# Antibody Fv design against a Desulfovibrionaceae response regulator

The binder covered a surface of this Desulfovibrionaceae response regulator made up of a glycine-containing loop, the hydrophobic strand after it, one face of the C-terminal helix and a neighbouring proline-containing loop. No affinity was measured for any design: the structures and outcomes below are all computed predictions.

Target sequence: MFLGIWLGACQVQHSVLILDDEERICETLEDYLVDMGHHVVSCGDGAAALEALRANNFTLAIVDLRLPGIDGNTFIKQASLLRPELRYIIHTGSLEYASGNVEQELVGGRIMAVLSKPVERMQDFSDILDLIGRAK

Starting Fv: VH: DVQLQQSGAELVRPGASVKLSCKASGYIPFFPYMHWVKQTPVHGLEWIGAILIETGLVAYSQKFKGKATKTADKSSSTAYMELRSLTSEDSAVYYCTIPLPVIEGMAYWGQGTLVTVSS VL: DIVMTQSPKSMSMSVGERVTLSCKASENVFSFLSWYQQKPEQSPKLLIYGADNRATGVPDRFTGSGSATDFTLTLSSVQAEDLADYYCGQSFSYPYTFGAGTKLELK

Structure prediction before any mutation:
Amino acid sequence: MFLGIWLGACQVQHSVLILDDEERICETLEDYLVDMGHHVVSCGDGAAALEALRANNFTLAIVDLRLPGIDGNTFIKQASLLRPELRYIIHTGSLEYASGNVEQELVGGRIMAVLSKPVERMQDFSDILDLIGRAK
Amino acid sequence: DVQLQQSGAELVRPGASVKLSCKASGYIPFFPYMHWVKQTPVHGLEWIGAILIETGLVAYSQKFKGKATKTADKSSSTAYMELRSLTSEDSAVYYCTIPLPVIEGMAYWGQGTLVTVSS
Amino acid sequence: DIVMTQSPKSMSMSVGERVTLSCKASENVFSFLSWYQQKPEQSPKLLIYGADNRATGVPDRFTGSGSATDFTLTLSSVQAEDLADYYCGQSFSYPYTFGAGTKLELK
């Protein structure tokens, strides 16, 4: 009883976009985040990810920088103009590549973390989502 | 909560370099950016740049490229900023600061380091 | 760079008066706007973040409002301890930029 009364008050559910061309990575992240109660959309290319942003509101995008076509950096620059409140986690196979290739001018500190694949702690994604949910 | 302790005042000659430090202590709930801000009576508050302490990822204001170099030691949660080729224009109070998570308002400020450049 | 313009440059007020400070951005900064208080010989202190959220410990008499390019800080009833310089700053894009400040003086 009162399930409809309590649903909005008990837990913050986020919408998360995953941009990564490796299907296994998308499946692993999606399984974890859905199990934690979040809505997830996975895209294998930057063009599809931009369309998802136009169609839906997301609070976080988990972005691989090295992609065929529109790379992750270009995606972030375009996404920041489309969705200025969107936050990002860079999820990369190389921290050295990320260090040389992340341009932060438009997004400021909205890049919440730069995490190497494989992530040591999947909880890092949940911790950042919880932080976003508690902000403001 | 988070406390920022900066290195002491510097009196230096023109042409020299100085390396300022900022140590963060207390609870840090995520991967912090450390920002640096210059304050003078003439120009007010000026953002110099930021460093993500965990990875060393840096951003600089264009005005301060070549003047300032930022580094960090993640094991001690200390950020450094070296100012080179000092002139009287570099005389200022320099602050380190950390924004609130997500919202980016600068919530935590060091006490400031006075740098005075004179002969 | 996004230019932040504050007005007035200074004002003198009596205790209990209502004060409104203006901050205008040259470009849309959405709600990425903060207000800072700085007393002589002290570091800036965050008052308002996200345009309208009071930082921890900030009295209810301080209210932020506005969005996009036009922002205000209102003190509903000025107190003696409010003597300070007040700055706005945007955090939408690097380089972060600040207004030139408003000096609040008490009669």
């Amino acid at each position: 009883m009162f399930l409809g009364i309590w649903l909005g008050a008990c837990q913050v559910q986020h919408s998360v976009l995953i941009l990564d061309d490796e299907e296994r990575i998308c499946e692993t992240l999606e399984d974890y985040l859905v199990d934690m109660g979040h809505h997830v959309v996975s895209c294998g290319d930057g063009a599809a990810a931009l369309e998802a942003l136009r169609a839906n509101n997301f609070t976080l995008a988990i972005v691989d920088l090295r992609l065929p076509g529109i790379d992750g950096n270009t995606f972030i620059k375009q996404a920041s103009l489309l969705r200025p409140e969107l936050r990002y986690i860079i999820h990369t196979g190389s921290l050295e590549y990320a260090s040389g290739n992340v341009e932060q001018e438009l997004v400021g500190g909205r890049i919440m973390a730069v995490l190497s694949k494989p992530v040591e702690r999947m909880q890092d994604f949940s911790d950042i989502l919880d932080l976003i949910g508690r902000a403001k | 909560d988070v406390q920022l302790q900066q290195s002491g005042a510097e009196l230096v000659r023109p042409g020299a370099s100085v390396k300022l430090s900022c140590k963060a202590s207390g609870y840090i709930p995520f991967f912090p950016y450390m920002h640096w801000v210059k304050q003078t009576p003439v120009h007010g508050l000026e953002w110099i740049g930021a460093i993500l302490i965990e990875t060393g990822l840096v951003a600089y204001s264009q005005k301060f490229k070549g003047k300032a170099t930022k580094t960090a030691d993640k094991s001690s949660s200390t950020a450094y900023m070296e100012l080179r080729s000092l002139t009287s224009e570099d005389s200022a109070v320099y602050y380190c600061t950390i924004p609130l998570p997500v919202i980016e308002g600068m919530a935590y400020w060091g006490q400031g380091t006075l740098v005075t450049v004179s002969s | 760079d996004i230019v932040m313009t504050q007005s007035p440059k200074s004002m003198s007020m009596s205790v209990g008066e209502r004060v409104t400070l203006s901050c205008k951005a040259s470009e849309n900064v959405f709600s990425f706007l903060s207000w800072y208080q700085q007393k002589p010989e002290q570091s800036p202190k965050l008052l308002i973040y996200g345009a309208d959220n009071r930082a921890t410990g900030v009295p209810d008499r301080f209210t932020g409002s506005g969005s996009a390019t036009d922002f205000t800080l209102t003190l509903s009833s000025v107190q003696a301890e409010d003597l300070a310089d007040y700055y706005c700053g945007q955090s939408f894009s690097y380089p972060y930029t600040f207004g030139a400040g408003t000096k609040l003086e008490l009669k």

HC and LC mark the binder's heavy and light chains, and residues without either label belong to the target. Numbering runs sequentially along each chain, without an antibody scheme. Each mutant was made from the baseline, the best design up to that point, and compared with it.

(1) HC I103E scored above the starting design and became the baseline. In CDR-H3, the isoleucine had rested against Ala135, whereas the glutamate only grazed Ala135 and Arg87. HC Tyr33 also lost its hydrogen bond to Gln104, and LC Ser93 its contact with Leu106. These contacts did not explain the gain, though a negative charge near Arg87 may have helped.

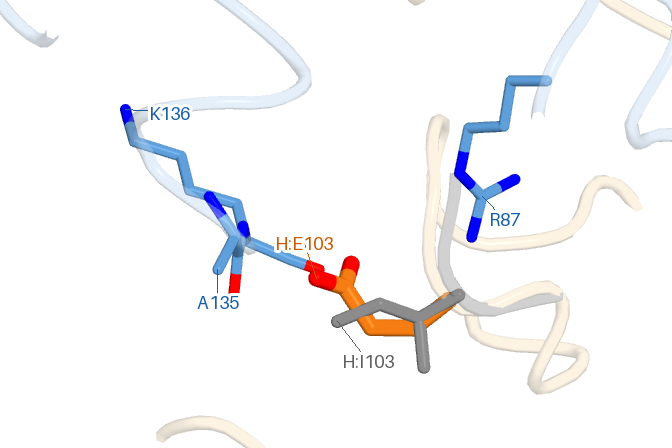
HC I103E with Arg87, Ala135 and Lys136, showing the old side chain in gray, the new one in orange and target residues in blue. Only one of the repeated predictions is pictured each time, with dashes for its possible hydrogen bonds; the description keeps to bonds found in a majority of the models.

(2) HC P101F + LC S91V was a poorer predicted binder. The CDR-H3 phenylalanine kept the proline's contact with Leu131 and added Met112, while valine in CDR-L3 skimmed Arg110 as serine had. However, HC Phe31 left Ala113 and HC Leu57 left target Val102, so the added bulk may have disturbed packing elsewhere.

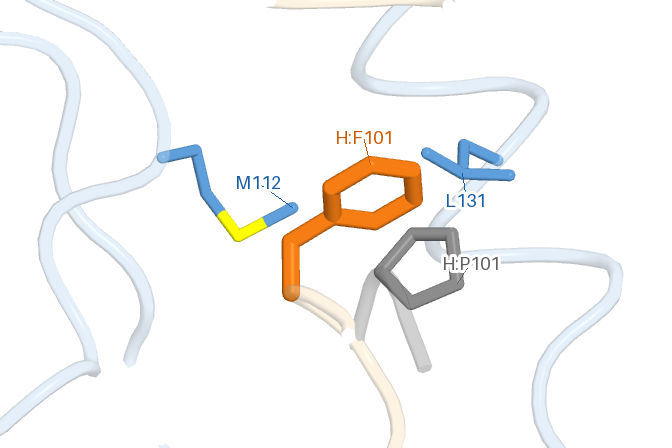
HC P101F with Met112 and Leu131.

(3) With HC Y33K + HC P101L, the modelled interaction got weaker. The CDR-H1 tyrosine had lain against Gly109 and hydrogen-bonded to the Ile111 backbone, and the flexible lysine did neither. The leucine lost the proline's contact with Leu131. The binder shifted, and HC Val102 lost its backbone hydrogen bond to Arg87. Either mutation could have been responsible.

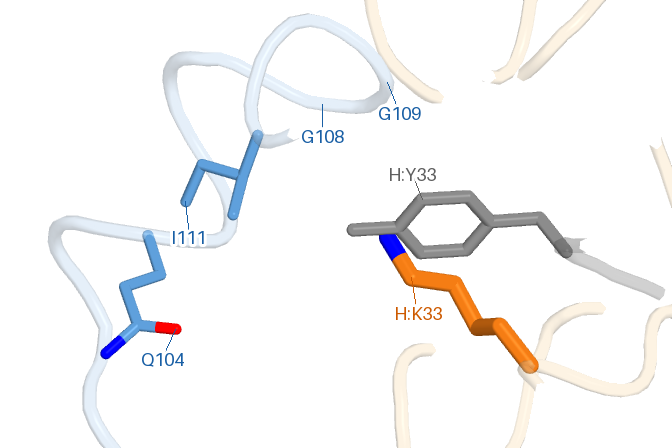
HC Y33K with Gln104, Gly108, Gly109 and Ile111.

(4) HC Y33W + LC Y94M scored about level with the baseline and was not kept. Tryptophan, another aromatic hydrogen-bond donor, preserved the bond to Ile111 while leaning on Gln104 instead of Gly109. Methionine in CDR-L3 retained the Gly108 contact and the backbone-to-backbone bond with Glu105. Both replacements appeared to cover much of what the tyrosines had done.

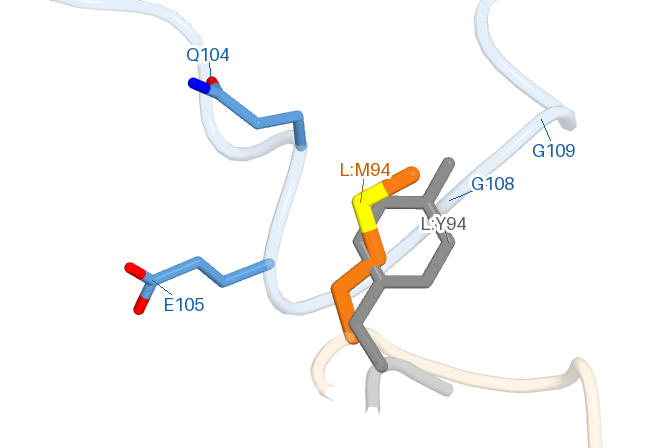
LC Y94M with Gln104, Glu105, Gly108 and Gly109.

(5) LC Y49K + LC Y96D scored far below the baseline. Framework residue LC Tyr49 had made no consistent target contact, while LC Tyr96 in CDR-L3 had hydrogen-bonded to the Gly109 backbone. The mutant could not be placed reliably on the target, leaving its contacts unknown. A short carboxylate would plausibly be a poor substitute for that tyrosine, but the framework mutation may also have mattered.

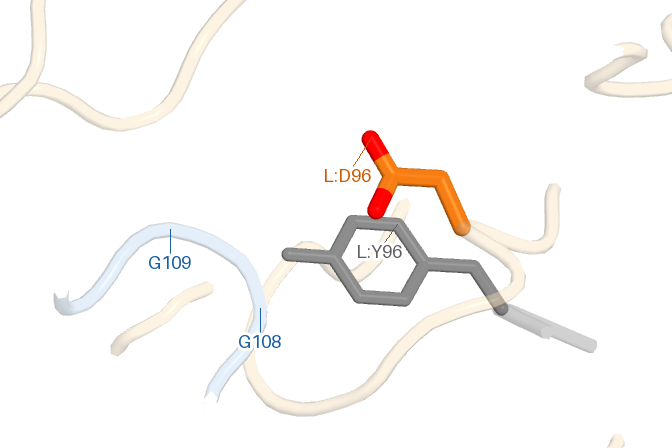
LC Y96D with Gly108 and Gly109.

(6) HC E103L was disfavored by the calculation. The glutamate's light contacts with Arg87 and Ala135 gave way to a leucine with no settled partner. Arg87 lost both its salt bridge to HC Glu104 and its hydrogen bond to the HC Val102 backbone, and HC Phe31 left Ala113. This suggested that HC Glu103 helped position its neighbours.

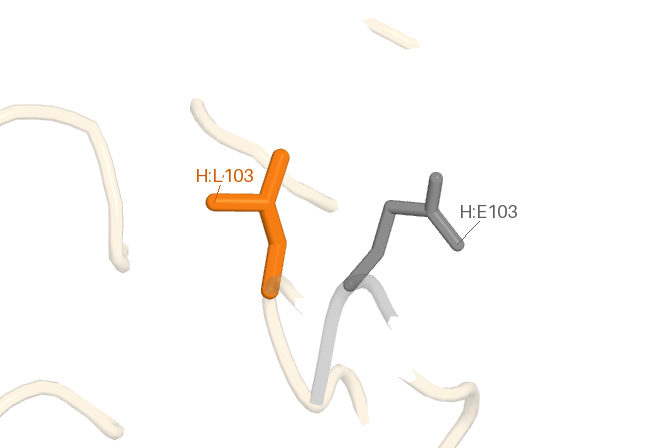
HC E103L, with the old binder overlaid on the new pose and no target residue near enough to draw.

(7) HC E103L + LC Y94A was expected to reduce affinity. This time the leucine did reach Ala135. The alanine touched Glu105 but lacked the tyrosine's backbone bond to it and its contacts with Gln104 and Gly108. Since HC E103L had already scored below the baseline alone, the alanine's own effect remained unclear.

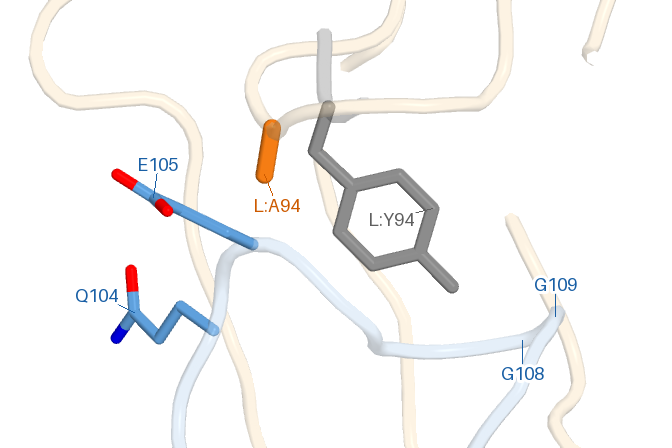
LC Y94A with Gln104, Glu105, Gly108 and Gly109.

(8) HC V102Y + LC S93T gave a weaker modelled interaction. The CDR-H3 tyrosine kept the valine's backbone bond to Arg87 and contacts with Ile132 and Ala135, but packed against Lys136 in place of Arg87. In CDR-L3, threonine bonded to the backbone of Glu105, a residue serine had only brushed. The binder moved, restoring the bond between HC Tyr33 and Gln104 but separating HC Phe30 from Asp127. The larger ring may have fitted the helix less well.

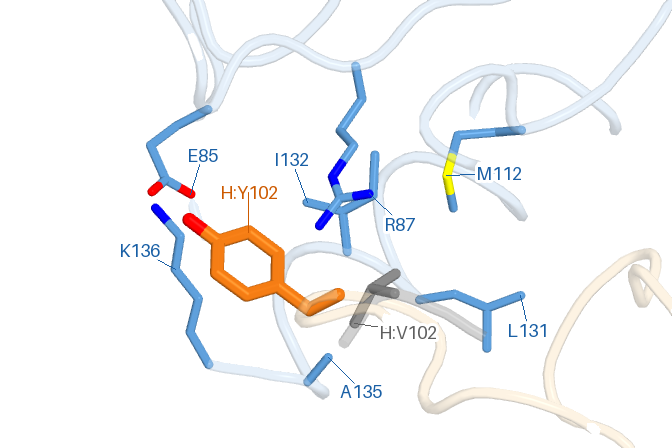
HC V102Y with nearby target residues, including Arg87, Ile132, Ala135 and Lys136.

(9) HC V58L left the prediction essentially unchanged, and the baseline stood. Both side chains at this CDR-H2 position made only glancing contact with Gln104, so the extra carbon probably had little to act on.

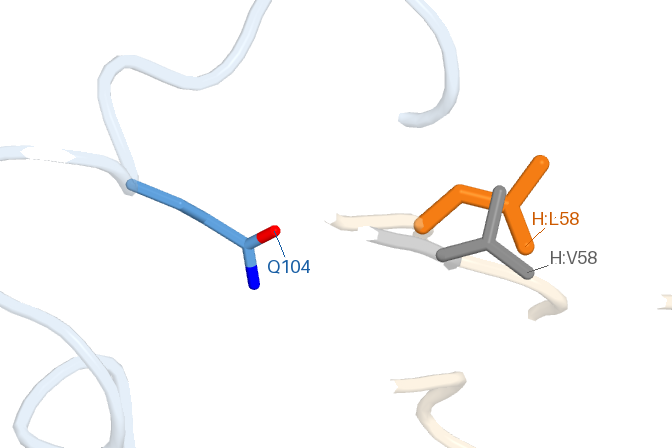
HC V58L with Gln104.

(10) LC F30S made a poorer predicted binder. The CDR-L1 phenylalanine had rested on Pro84, whereas serine contacted and hydrogen-bonded to Glu85. Packing was also lost between LC Phe92 and Arg110, and between HC Phe30 and Asp127. Aromatic rings stack well on proline, and the new polar bond apparently did not make up the difference.

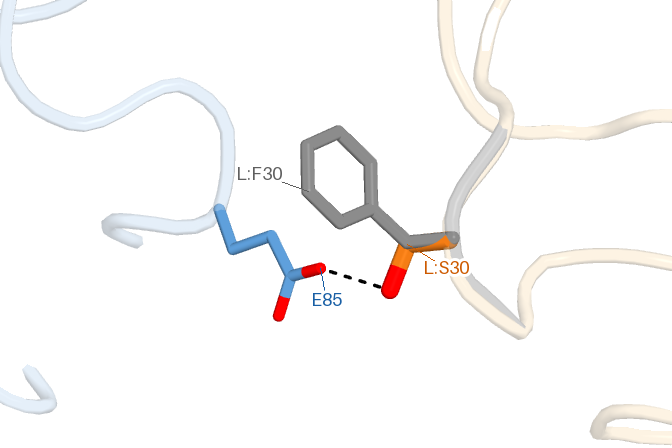
LC F30S with Glu85, the old binder overlaid on the new pose.

(11) HC F30D + LC Y96Q was strongly disfavored by the calculation. The CDR-H1 phenylalanine had covered Asp124, Asp127 and Ile128 on the helix, and the tyrosine had bonded to Gly109. Neither replacement held a lasting contact. The binder shifted, with HC Phe31 leaving Ala113 and LC Tyr94 reaching Gly109. Repulsion from the two target aspartates and loss of the tyrosine's bond were both plausible causes.

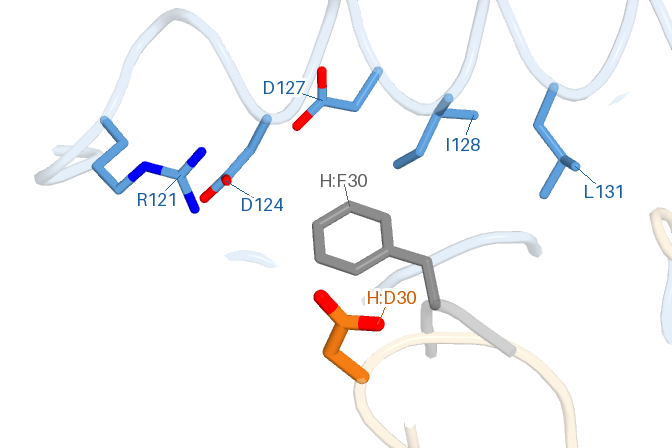
HC F30D with Arg121, Asp124, Asp127, Ile128 and Leu131.

(12) HC F30I + LC Y94S was a better predicted binder, and both mutations joined the baseline. Isoleucine kept the contacts with Asp127 and Ile128 but not Asp124. Serine gave up the tyrosine's packing and backbone bond to Glu105, merely brushing Gln104 and Val107, while LC Tyr96 gained a hydrogen bond to the Gly108 backbone. The smaller side chains may have let the target loop settle differently, although neither mutation was tested alone.

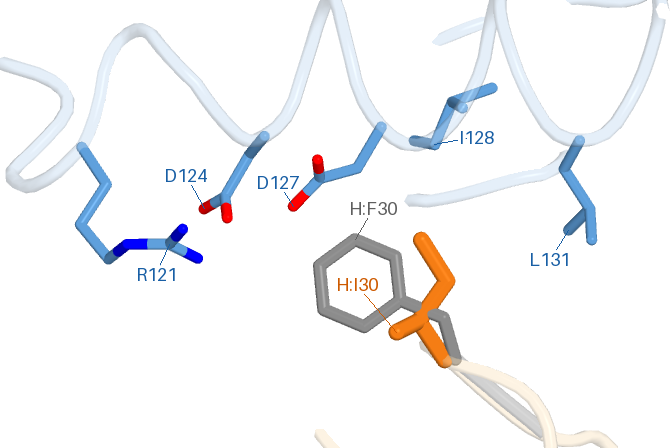
HC F30I with Arg121, Asp124, Asp127, Ile128 and Leu131.

(13) After HC F31L, the modelled interaction became much weaker. This CDR-H1 phenylalanine had bridged Ala113 and Leu115 on the strand and Asp124 and Ile128 on the helix. Leucine packed only against Met112. Hydrophobicity alone seemed insufficient here without the ring's reach and flat surface.

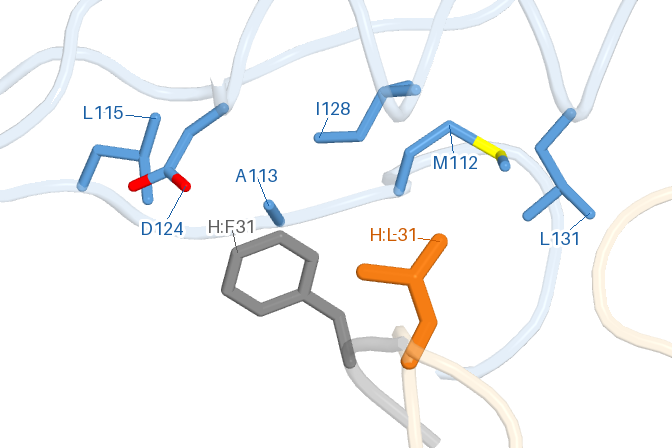
HC F31L with Met112, Ala113, Leu115, Asp124, Ile128 and Leu131.

(14) LC F32L + LC Y96E was expected to reduce affinity sharply. The CDR-L1 phenylalanine had pressed against Pro84 and Arg110, which leucine scarcely reached. Glutamate lost the tyrosine's packing and hydrogen bond at Gly108, perhaps because a carboxylate cannot donate to a backbone carbonyl. The two effects could not be separated.

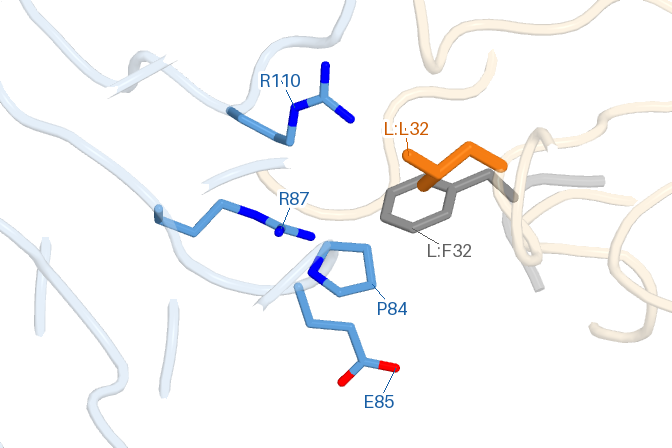
LC F32L with Pro84, Glu85, Arg87 and Arg110.

The best design was mutant 12, carrying HC F30I + HC I103E + LC Y94S. It scored far above the starting design, and its interface was predicted with confidence.

Final Fv: VH: DVQLQQSGAELVRPGASVKLSCKASGYIPIFPYMHWVKQTPVHGLEWIGAILIETGLVAYSQKFKGKATKTADKSSSTAYMELRSLTSEDSAVYYCTIPLPVEEGMAYWGQGTLVTVSS VL: DIVMTQSPKSMSMSVGERVTLSCKASENVFSFLSWYQQKPEQSPKLLIYGADNRATGVPDRFTGSGSATDFTLTLSSVQAEDLADYYCGQSFSSPYTFGAGTKLELK

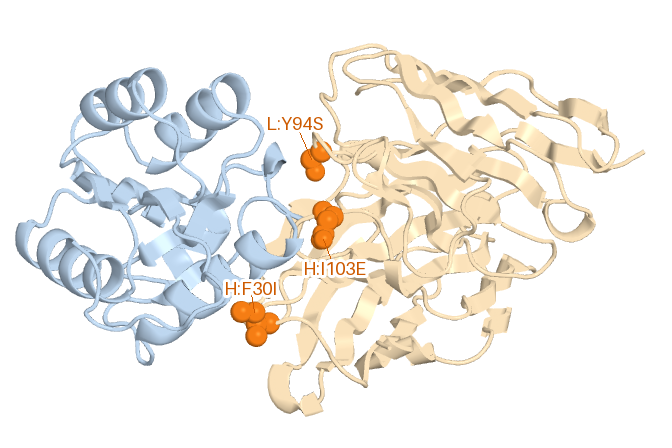
The final complex, with the target in pale blue, the binder in pale orange and side chains that differ from the start as orange spheres.

Overall, the predictions favored aromatic rings at HC Phe31, between strand and helix, and at LC Phe30, against Pro84, each supported by a single mutation. Paired mutations pointed less directly to aromatic hydrogen-bond donors at HC Tyr33 and LC Tyr96, facing the backbone from Gly108 to Ile111, and to a ring at LC Phe32. Along the helix, the preferred design used compact nonpolar residues (HC Ile30, HC Pro101 and HC Val102). Glutamate outscored both aliphatic residues at HC position 103 near Arg87, and serine sufficed at LC position 94.

The calculation disfavored mutants that removed those key rings, added bulk at HC positions 101 or 102, or placed an acid beside Asp124 and Asp127 or at LC position 96, although most of these mutations were tested only in pairs.